The binder covered a mostly helical surface of RNA polymerase subunit sigma-24 from unclassified Armatimonadota, where a stretch of hydrophobic side chains is bordered by arginines and a lysine. The target sequence may represent a single domain of that protein. Nothing was measured in the laboratory: all structures were predicted, and each effect was called from the computed quality of the interface.

Target sequence: MDEDAVLMERVSRGEDAPFRELFDRHYTRAVNVAYRSLGDADLAEDIAMEAFERIYRSRGSYRPSAKFSTYLYRIVVNLSVNASKRRQAVKMENLDDSRFEGQPRGQPEGSPNDDPARRLERDEVARAVRDAILSLPAGQRTAIILTRYEQMSYASAAEAMKVSVGALESLLHRAKSNLRKALAGLVEPR

Starting binder sequence: MTKVEEYRAALEALQEAWDRGDYEAIREVFRENQDDEDLSFGLYLFFGNPDMSIEEWVEQYEKELQ

In silico complex, binder last:
Amino acid sequence: MDEDAVLMERVSRGEDAPFRELFDRHYTRAVNVAYRSLGDADLAEDIAMEAFERIYRSRGSYRPSAKFSTYLYRIVVNLSVNASKRRQAVKMENLDDSRFEGQPRGQPEGSPNDDPARRLERDEVARAVRDAILSLPAGQRTAIILTRYEQMSYASAAEAMKVSVGALESLLHRAKSNLRKALAGLVEPR
Amino acid sequence: MTKVEEYRAALEALQEAWDRGDYEAIREVFRENQDDEDLSFGLYLFFGNPDMSIEEWVEQYEKELQ
């Protein structure tokens, strides 16, 4: 039984101080998981706080058969996916109106640089990569977050997402393909 | 060089190019590795999440090869 499981077992018996330690150990990573899923820092903090509140309320049902972080991330992911779906639905209703014209927002000025291959800015590359990941379907993005960022086994990640391992592998395969397509323009010469 | 060593070298090259603001060097790292689907996928994920260290990324890659 690892240290987190021992702390959570003490919480299940009614001790509050061990829960504060679990919070201090894991809160920042929980926020980061939610932020990677949503791209919204304030919402990510709300999600992480709700995840800990749910864990505390359910402390009597806790079973130490899995790592605490796996349990926490299952809750954070579920909350984040639900929040993402709600935002997607609201955004679609608000965007039923046609967009008349895309405005050049953040368009760089004309560059004095004669070398067109050097027009791409560092911040633009980083932003393009982040935007491509955030624009993946939620399942594909979640699969990346759990397996690559949080280093969960495929079995654990699939369980957290309530999908089969085969479905998880399919999501990761599609994510690779989508990112390659979305970012092909970044690697091509002028 | 092993695949793990290739990945670490590419990540270090990306980080160094990023730190000095050399955008063409960044693109060249992606271009040089684009034919290795798994390696290029890892490079994209690293670049989209600067909060993880290179060592953490290399360890993750090693697990995926096993």

The binder had 66 residues, so higher numbers always denote the target, and lower-numbered target residues are identified as such. In the starting model, the binder's third helix and the following loop lay against the target's hydrophobic stretch. Its first two helices reached the region around R122 and V187, and its fourth lay beside R148 and Y149. Each variant was made from, and compared with, the best design up to that point, termed the incumbent.

The first variant combined F41E and K63Q. F41 had nestled among I144, R148, K176 and L179, while K63 only grazed Q151. Carrying both changes, the binder was predicted to attach far less firmly, and the starting design remained the incumbent. No reliable arrangement of the complex emerged. Placing a carboxylate in a largely nonpolar pocket was the likelier cause, despite the basic residues nearby, although the two changes were not separated.

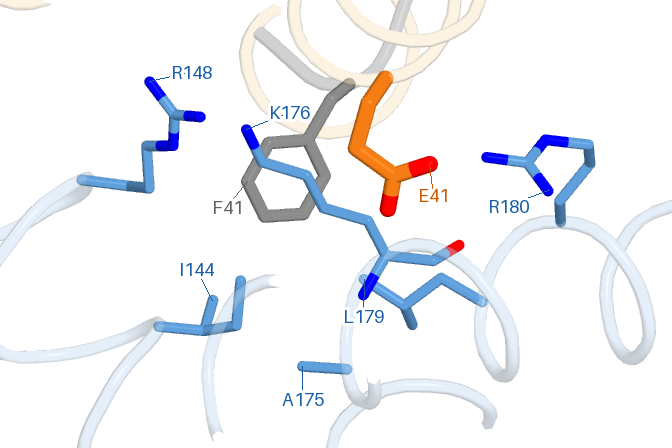
F41E beside target I144, R148, K176 and L179, with the old side chain gray, the new one orange and target residues blue. Throughout, dashed lines are the polar contacts of just the one model drawn; the discussion ignores those that don't recur across predictions.

M52Y altered a loop methionine that rested against Y149. Our calculations indicated that it disfavored complex formation, and it was not kept. The model could not place this binder with confidence, leaving no contacts to interpret. A rigid aromatic ring may have fitted poorly where a flexible chain had lain.

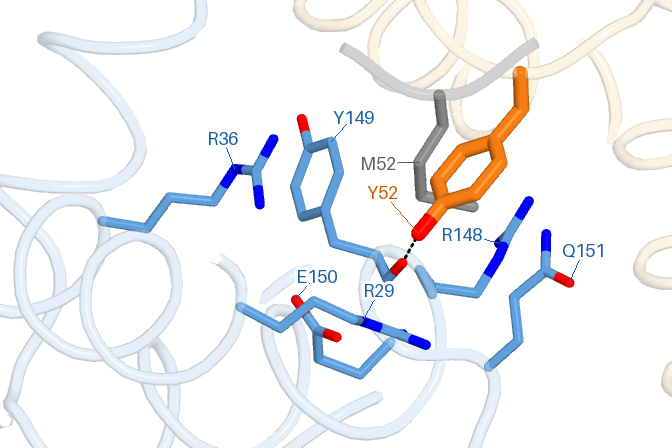
M52Y with target R36, R148, Y149 and Q151.

G48P replaced a loop glycine in marginal contact with V129, R130 and I133. The predicted affinity exceeded that of the incumbent, and the variant took its place. The proline merely brushed A126, but Q34 now met V187 and E56 formed a backbone hydrogen bond with Q151. Because proline restricts backbone motion, it may have held the loop in a favorable shape.

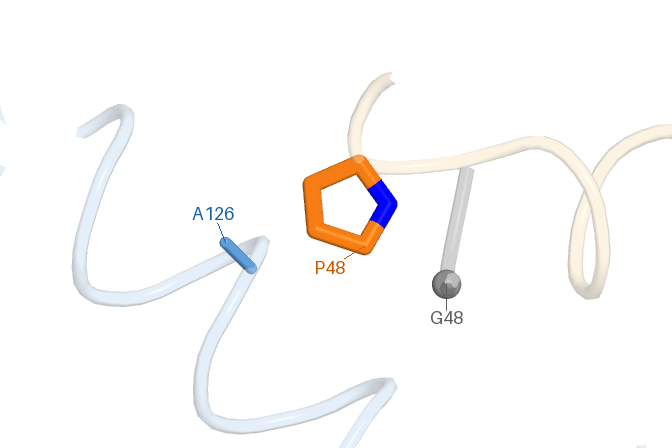
G48P near target A126, with the old binder superposed on the new pose.

Y23D and E64Y were introduced together. Y23 had lain against E121 and V125, and E64 had formed a salt bridge with R148. In this variant the modelled interaction was strengthened, and both changes were carried forward. Y64 hydrogen-bonded to K176, whereas D23 sat near the like charge of D123. Q60 exchanged its bond to the T147 backbone for bonds to the backbone and side chain of R148, and Q34 gained a backbone bond to R180. These rearrangements may have outweighed the repulsion and lost contacts, but neither change could be credited alone.

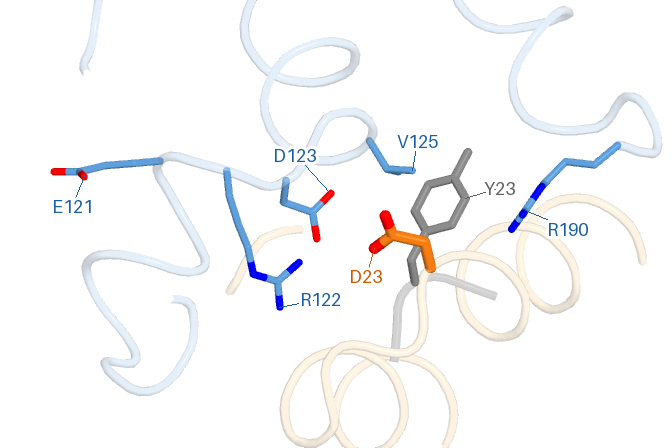
Y23D with target E121, R122, D123 and V125.

Y44F removed the hydroxyl from a third-helix tyrosine that touched L183. With this change the binder was expected to attach far less firmly, and the incumbent stood. The phenylalanine nevertheless reached V129, A132, L179, A182, L183 and L186. Meanwhile, F41 lost A175, L45 lost I133, and Q34 lost its bond to R180. The ring may have settled into the hydrophobic surface at its neighbors' expense.

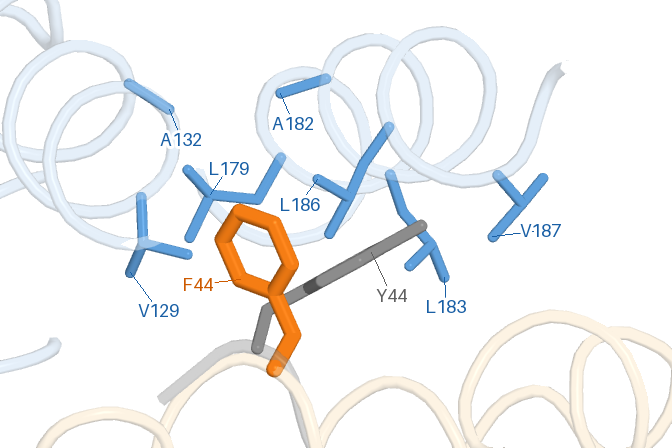
Y44F among target V129, A132, L179, A182, L183 and L186.

The next variant paired L45A with P48V. L45 had contacted I133, I144, R148 and Y149, with a backbone hydrogen bond to Y149, and P48 had rested on A126. The calculations indicated that the pair strongly disfavored complex formation, and it was discarded. No dependable binding geometry was obtained. Shortening the leucine probably left a hydrophobic cavity, and valine may have loosened the loop, but their shares were unresolved.

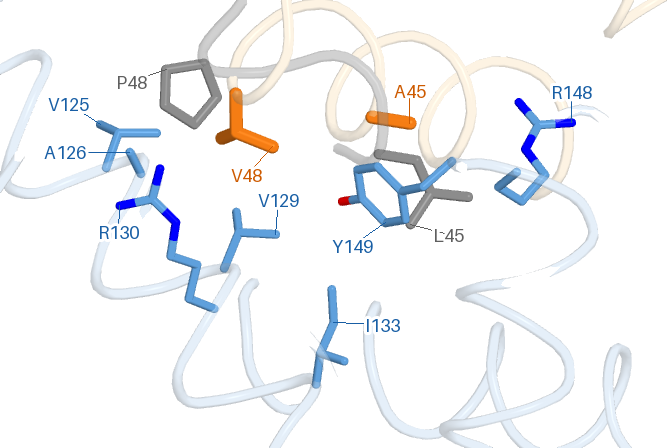
L45A and P48V with target A126, V129, I133, R148 and Y149.

Q34R changed a loop residue whose contact was a backbone hydrogen bond with R180. The computed affinity roughly equaled that of the incumbent, which was retained. The arginine kept that bond, added one to the V187 backbone and lay along V187 and P189. However, R27 and R31 lost their bonds to the backbones of L186 and V187, respectively, so the gains and losses may have canceled.

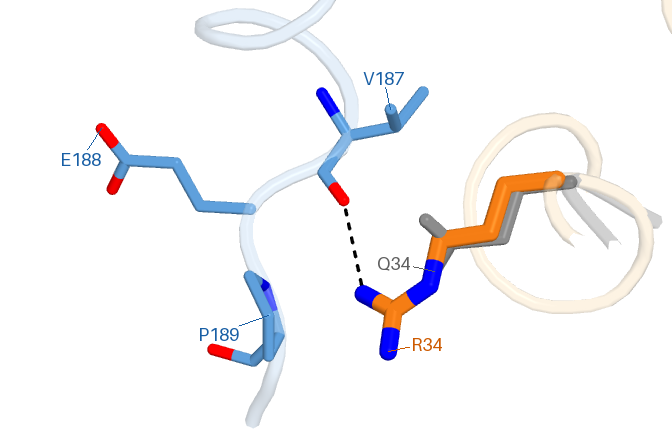
Q34R with target V187, E188 and P189.

F46A truncated a third-helix phenylalanine that had no persistent contact with the target. The predicted interaction was strengthened, and this variant became the incumbent. The alanine likewise stayed clear of the target. Y64 came to rest against R148, while contacts of E37 with K176, F41 with A175 and L45 with I133 disappeared. These shifts did not explain the gain, which may have arisen from packing within the binder.

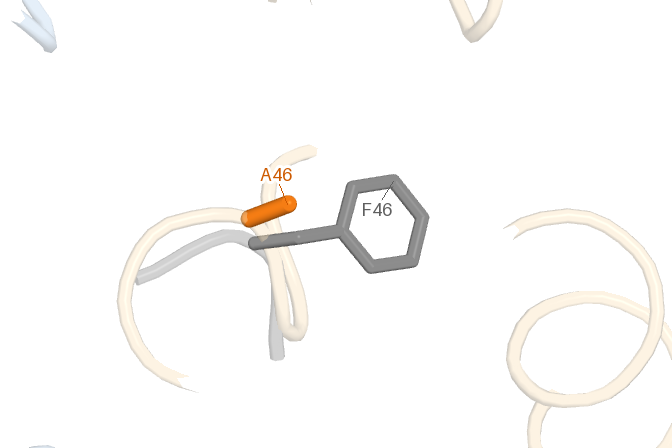
F46A, with no target residue close enough to be drawn.

D23L was then combined with Y44I. D23 had touched V125 close to the negative charge of D123, and Y44 had contacted L183. Carrying these changes, the binder was predicted to attach less firmly, and neither was adopted. L23 met E121 and V125, I44 met L179 and L183, and D51 lost its hydrogen bond to target N32. The earlier Y44F result cast suspicion on the loss of tyrosine, although a contribution from L23 was not excluded.

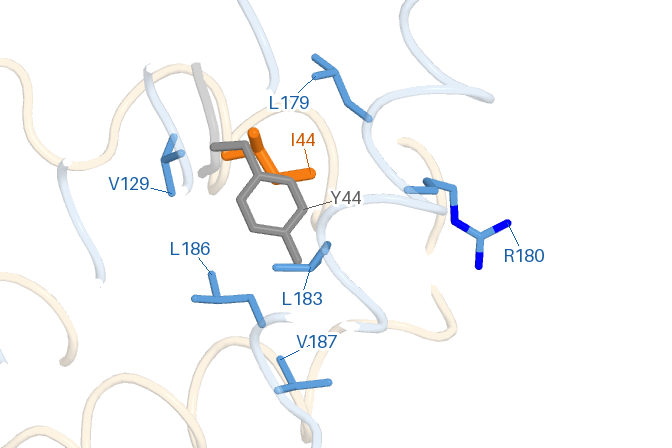
Y44I with target V129, L179, L183 and L186.

Y64E restored the original glutamate in place of the tyrosine lying against R148. Our calculations indicated that it was essentially neutral toward complex formation, so Y64 stayed. The glutamate contacted R148 and Y154 and hydrogen-bonded to the latter. This site apparently accommodated either side chain, hinting that the earlier joint gain owed more to Y23D, although the background had since changed.

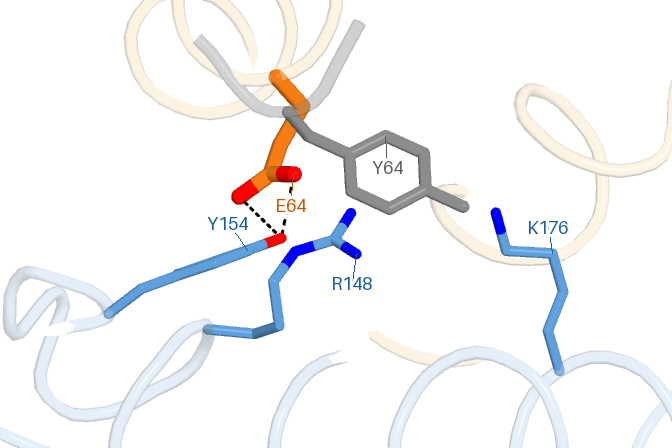
Y64E with target R148, Y154 and K176.

Q60W replaced the glutamine that lay against R148 and hydrogen-bonded to both its backbone and side chain. The predicted affinity trailed far behind that of the incumbent, and the change was rejected. Tryptophan still touched R148 but bonded to the T147 backbone instead, and Y64 shifted from R148 to Y154. A slender amide, able to donate and accept hydrogen bonds, probably suited this polar site better than a bulky indole that can only donate.

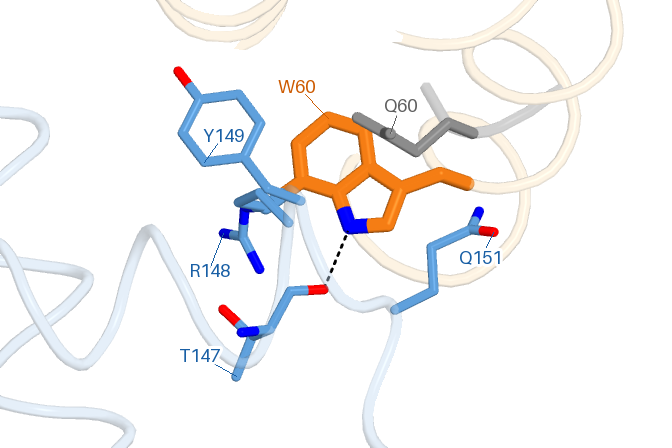
Q60W with target T147, R148, Y149 and Q151.

F47Q and Y64F were made together. F47 had covered V125 and A126, and Y64 had leaned on R148. The modelled interaction was greatly weakened, leaving the incumbent in place. F64 maintained the R148 contact, but Q47 reached only V125; W18 also lost A126, and F30 moved from L186 to V187. Since position 64 had tolerated glutamate, the polar side chain on the nonpolar patch at V125 was the more plausible cause.

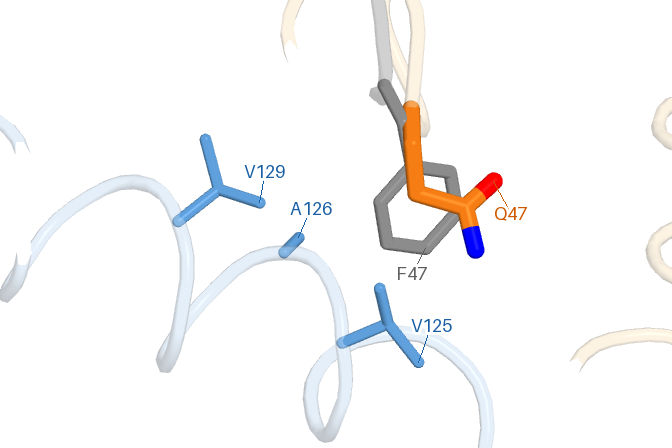
F47Q with target V125, A126 and V129.

Another variant joined W18V to M52I. W18 had spread across R119, L120, D123 and A126, with a backbone hydrogen bond to R119, and M52 had touched Y149. This binder was predicted to attach about as firmly as the incumbent and did not replace it. V18 made no lasting contact, and I52 only skimmed target R36, while F41 gained A175 and Y44 gained L179. Either the original contacts contributed little or the tighter fit of the third helix compensated for them.

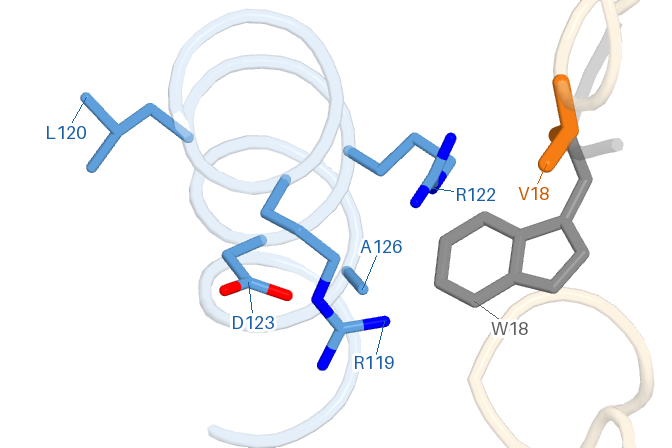
W18V with target R119, L120, R122, D123 and A126.

D23Q removed the charge from the aspartate beside V125 and D123. The calculations indicated little effect on complex formation, and the incumbent was unchanged. Glutamine kept the V125 contact without the repulsion, while D51 lost its bond to target N32. The neighboring like charges may therefore have cost little, or their relief may have been offset.

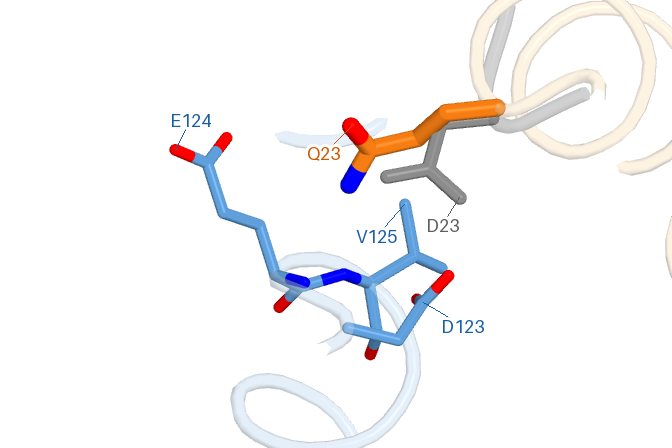
D23Q with target D123, E124 and V125.

Y44F was next examined in the background containing F46A, where Y44 still touched L183. Its computed affinity trailed that of the incumbent, and tyrosine was retained. The phenylalanine contacted V129, A132, L179 and L183, so broader nonpolar contact again brought no predicted benefit. The hydroxyl may have helped to orient the ring, but it showed no hydrogen bond to the target, and the contacts left the preference unexplained.

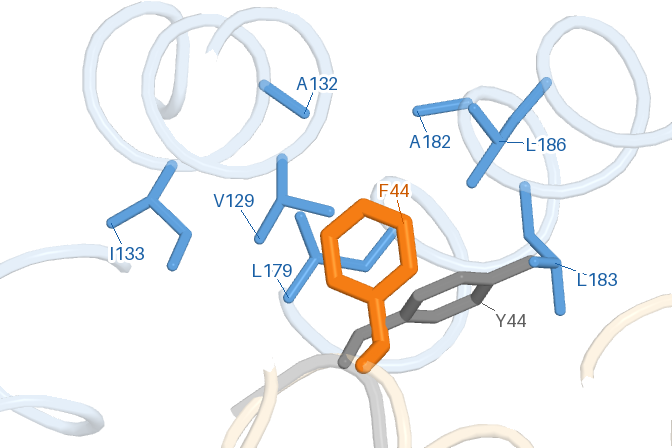
Y44F with target V129, A132, L179 and L183.

F47A removed the loop aromatic ring that covered V125 and A126. In this variant the predicted interaction was greatly weakened, and the change was dropped. Alanine made only glancing contact with V129. In addition, R27 lost a salt bridge with E124, F30 moved from L186 to V187, and D51 lost its bond to target N32. This single change supported the inference from F47Q that the patch needed a large hydrophobic partner.

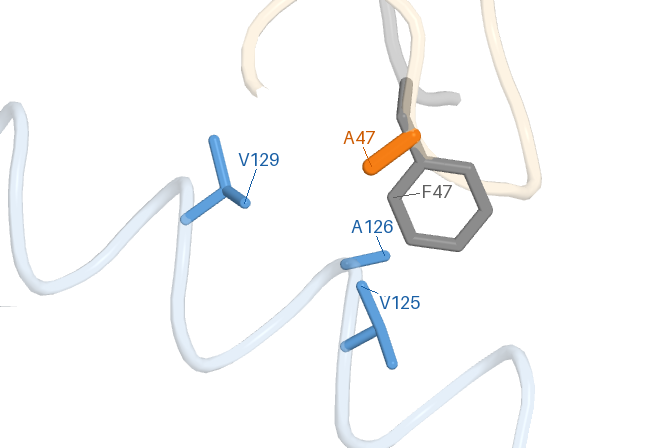
F47A with target V125, A126 and V129.

D23A and D51K replaced two aspartates, the first beside V125 and D123 and the second hydrogen-bonded to target N32. Carrying both, the binder was expected to attach more firmly, and it became the incumbent. A23 touched E121, K51 lay against target N32, and F47 extended to V129, although the salt bridge between R27 and E124 was lost. Reduced negative charge near the acidic E121, D123 and E124 may have helped. However, removing that charge with D23Q had been neutral, so alanine's small size or the lysine could instead have been responsible.

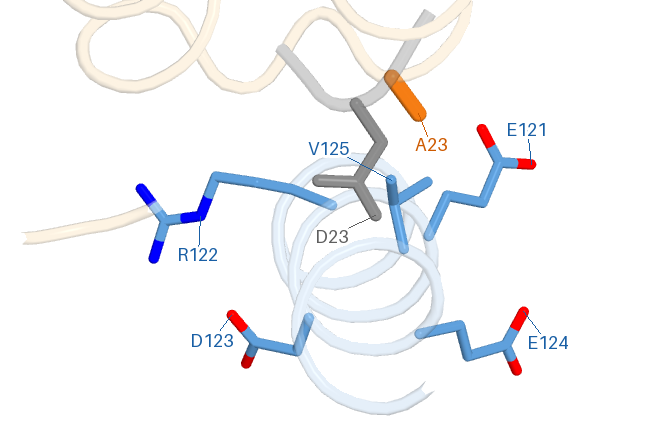
D23A with target E121, R122, D123, E124 and V125.

R31V was combined with Q60W. R31 had contacted V187 and hydrogen-bonded to the backbones of V187 and E188, and Q60 had maintained its bonds to R148. Our calculations indicated that the pair disfavored complex formation, and the incumbent was kept. V31 still touched V187 and W60 still touched R148, but the hydrogen bonds at both positions were gone, and L45 lost its packing against Y149. Q60W had been unfavorable alone, so the cost of R31V could not be established.

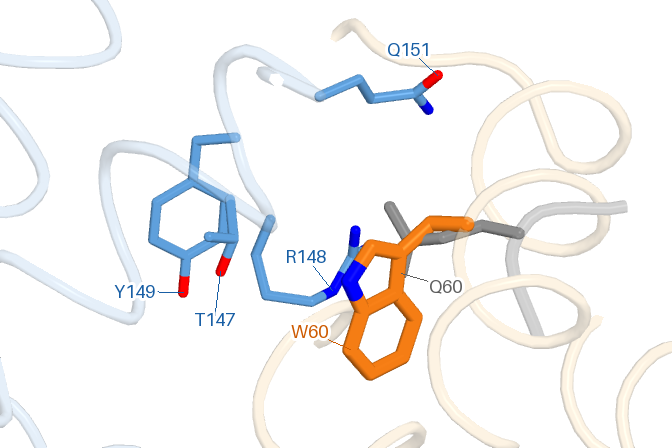
Q60W with target T147, R148, Y149 and Q151.

The best design overall was the one obtained with D23A and D51K. Relative to the start it carried Y23A, F46A, G48P, D51K and E64Y, and it was predicted to bind far more strongly, with a confidently modelled interface.

Final binder sequence: MTKVEEYRAALEALQEAWDRGDAEAIREVFRENQDDEDLSFGLYLAFPNPKMSIEEWVEQYEKYLQ

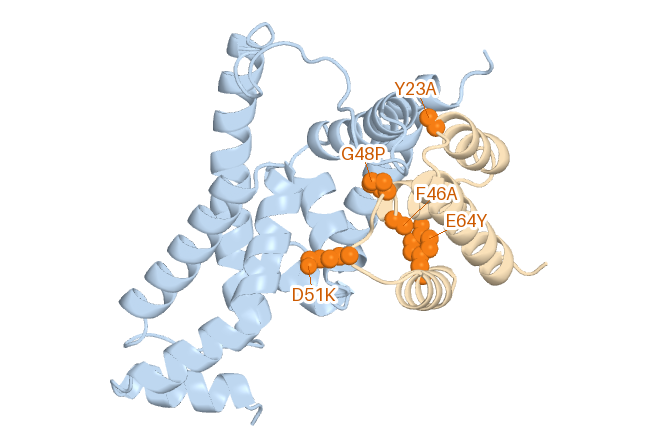
The final complex, with the target pale blue, the binder pale orange and side chains differing from the start as orange spheres.

The predictions favored a hydrophobic center supplied by the binder's third helix and following loop. The clearest preferences were phenylalanine at 47 over V125, A126 and V129, and tyrosine at 44 against V129, L179 and L183. F41 beside I144 and L179, and L45 beside I144 and Y149, also appeared to need bulky nonpolar side chains, although each was changed only as part of a pair. Proline at 48 and alanine at 46 were favored despite little or no target contact.

Around this center, the models favored glutamine at 60 for hydrogen bonding to R148. They also retained acidic E37 and D38 opposite R180 and K176, which were never varied, and R31 along the backbone of V187 and E188. Alanine at 23 and lysine at 51 were favored jointly, while positions 18, 34 and 64 appeared more permissive. The predictions argued against small or polar residues in the hydrophobic center, phenylalanine at 44, tyrosine at 52 and tryptophan at 60, and additional contacts alone were no assurance of stronger predicted binding.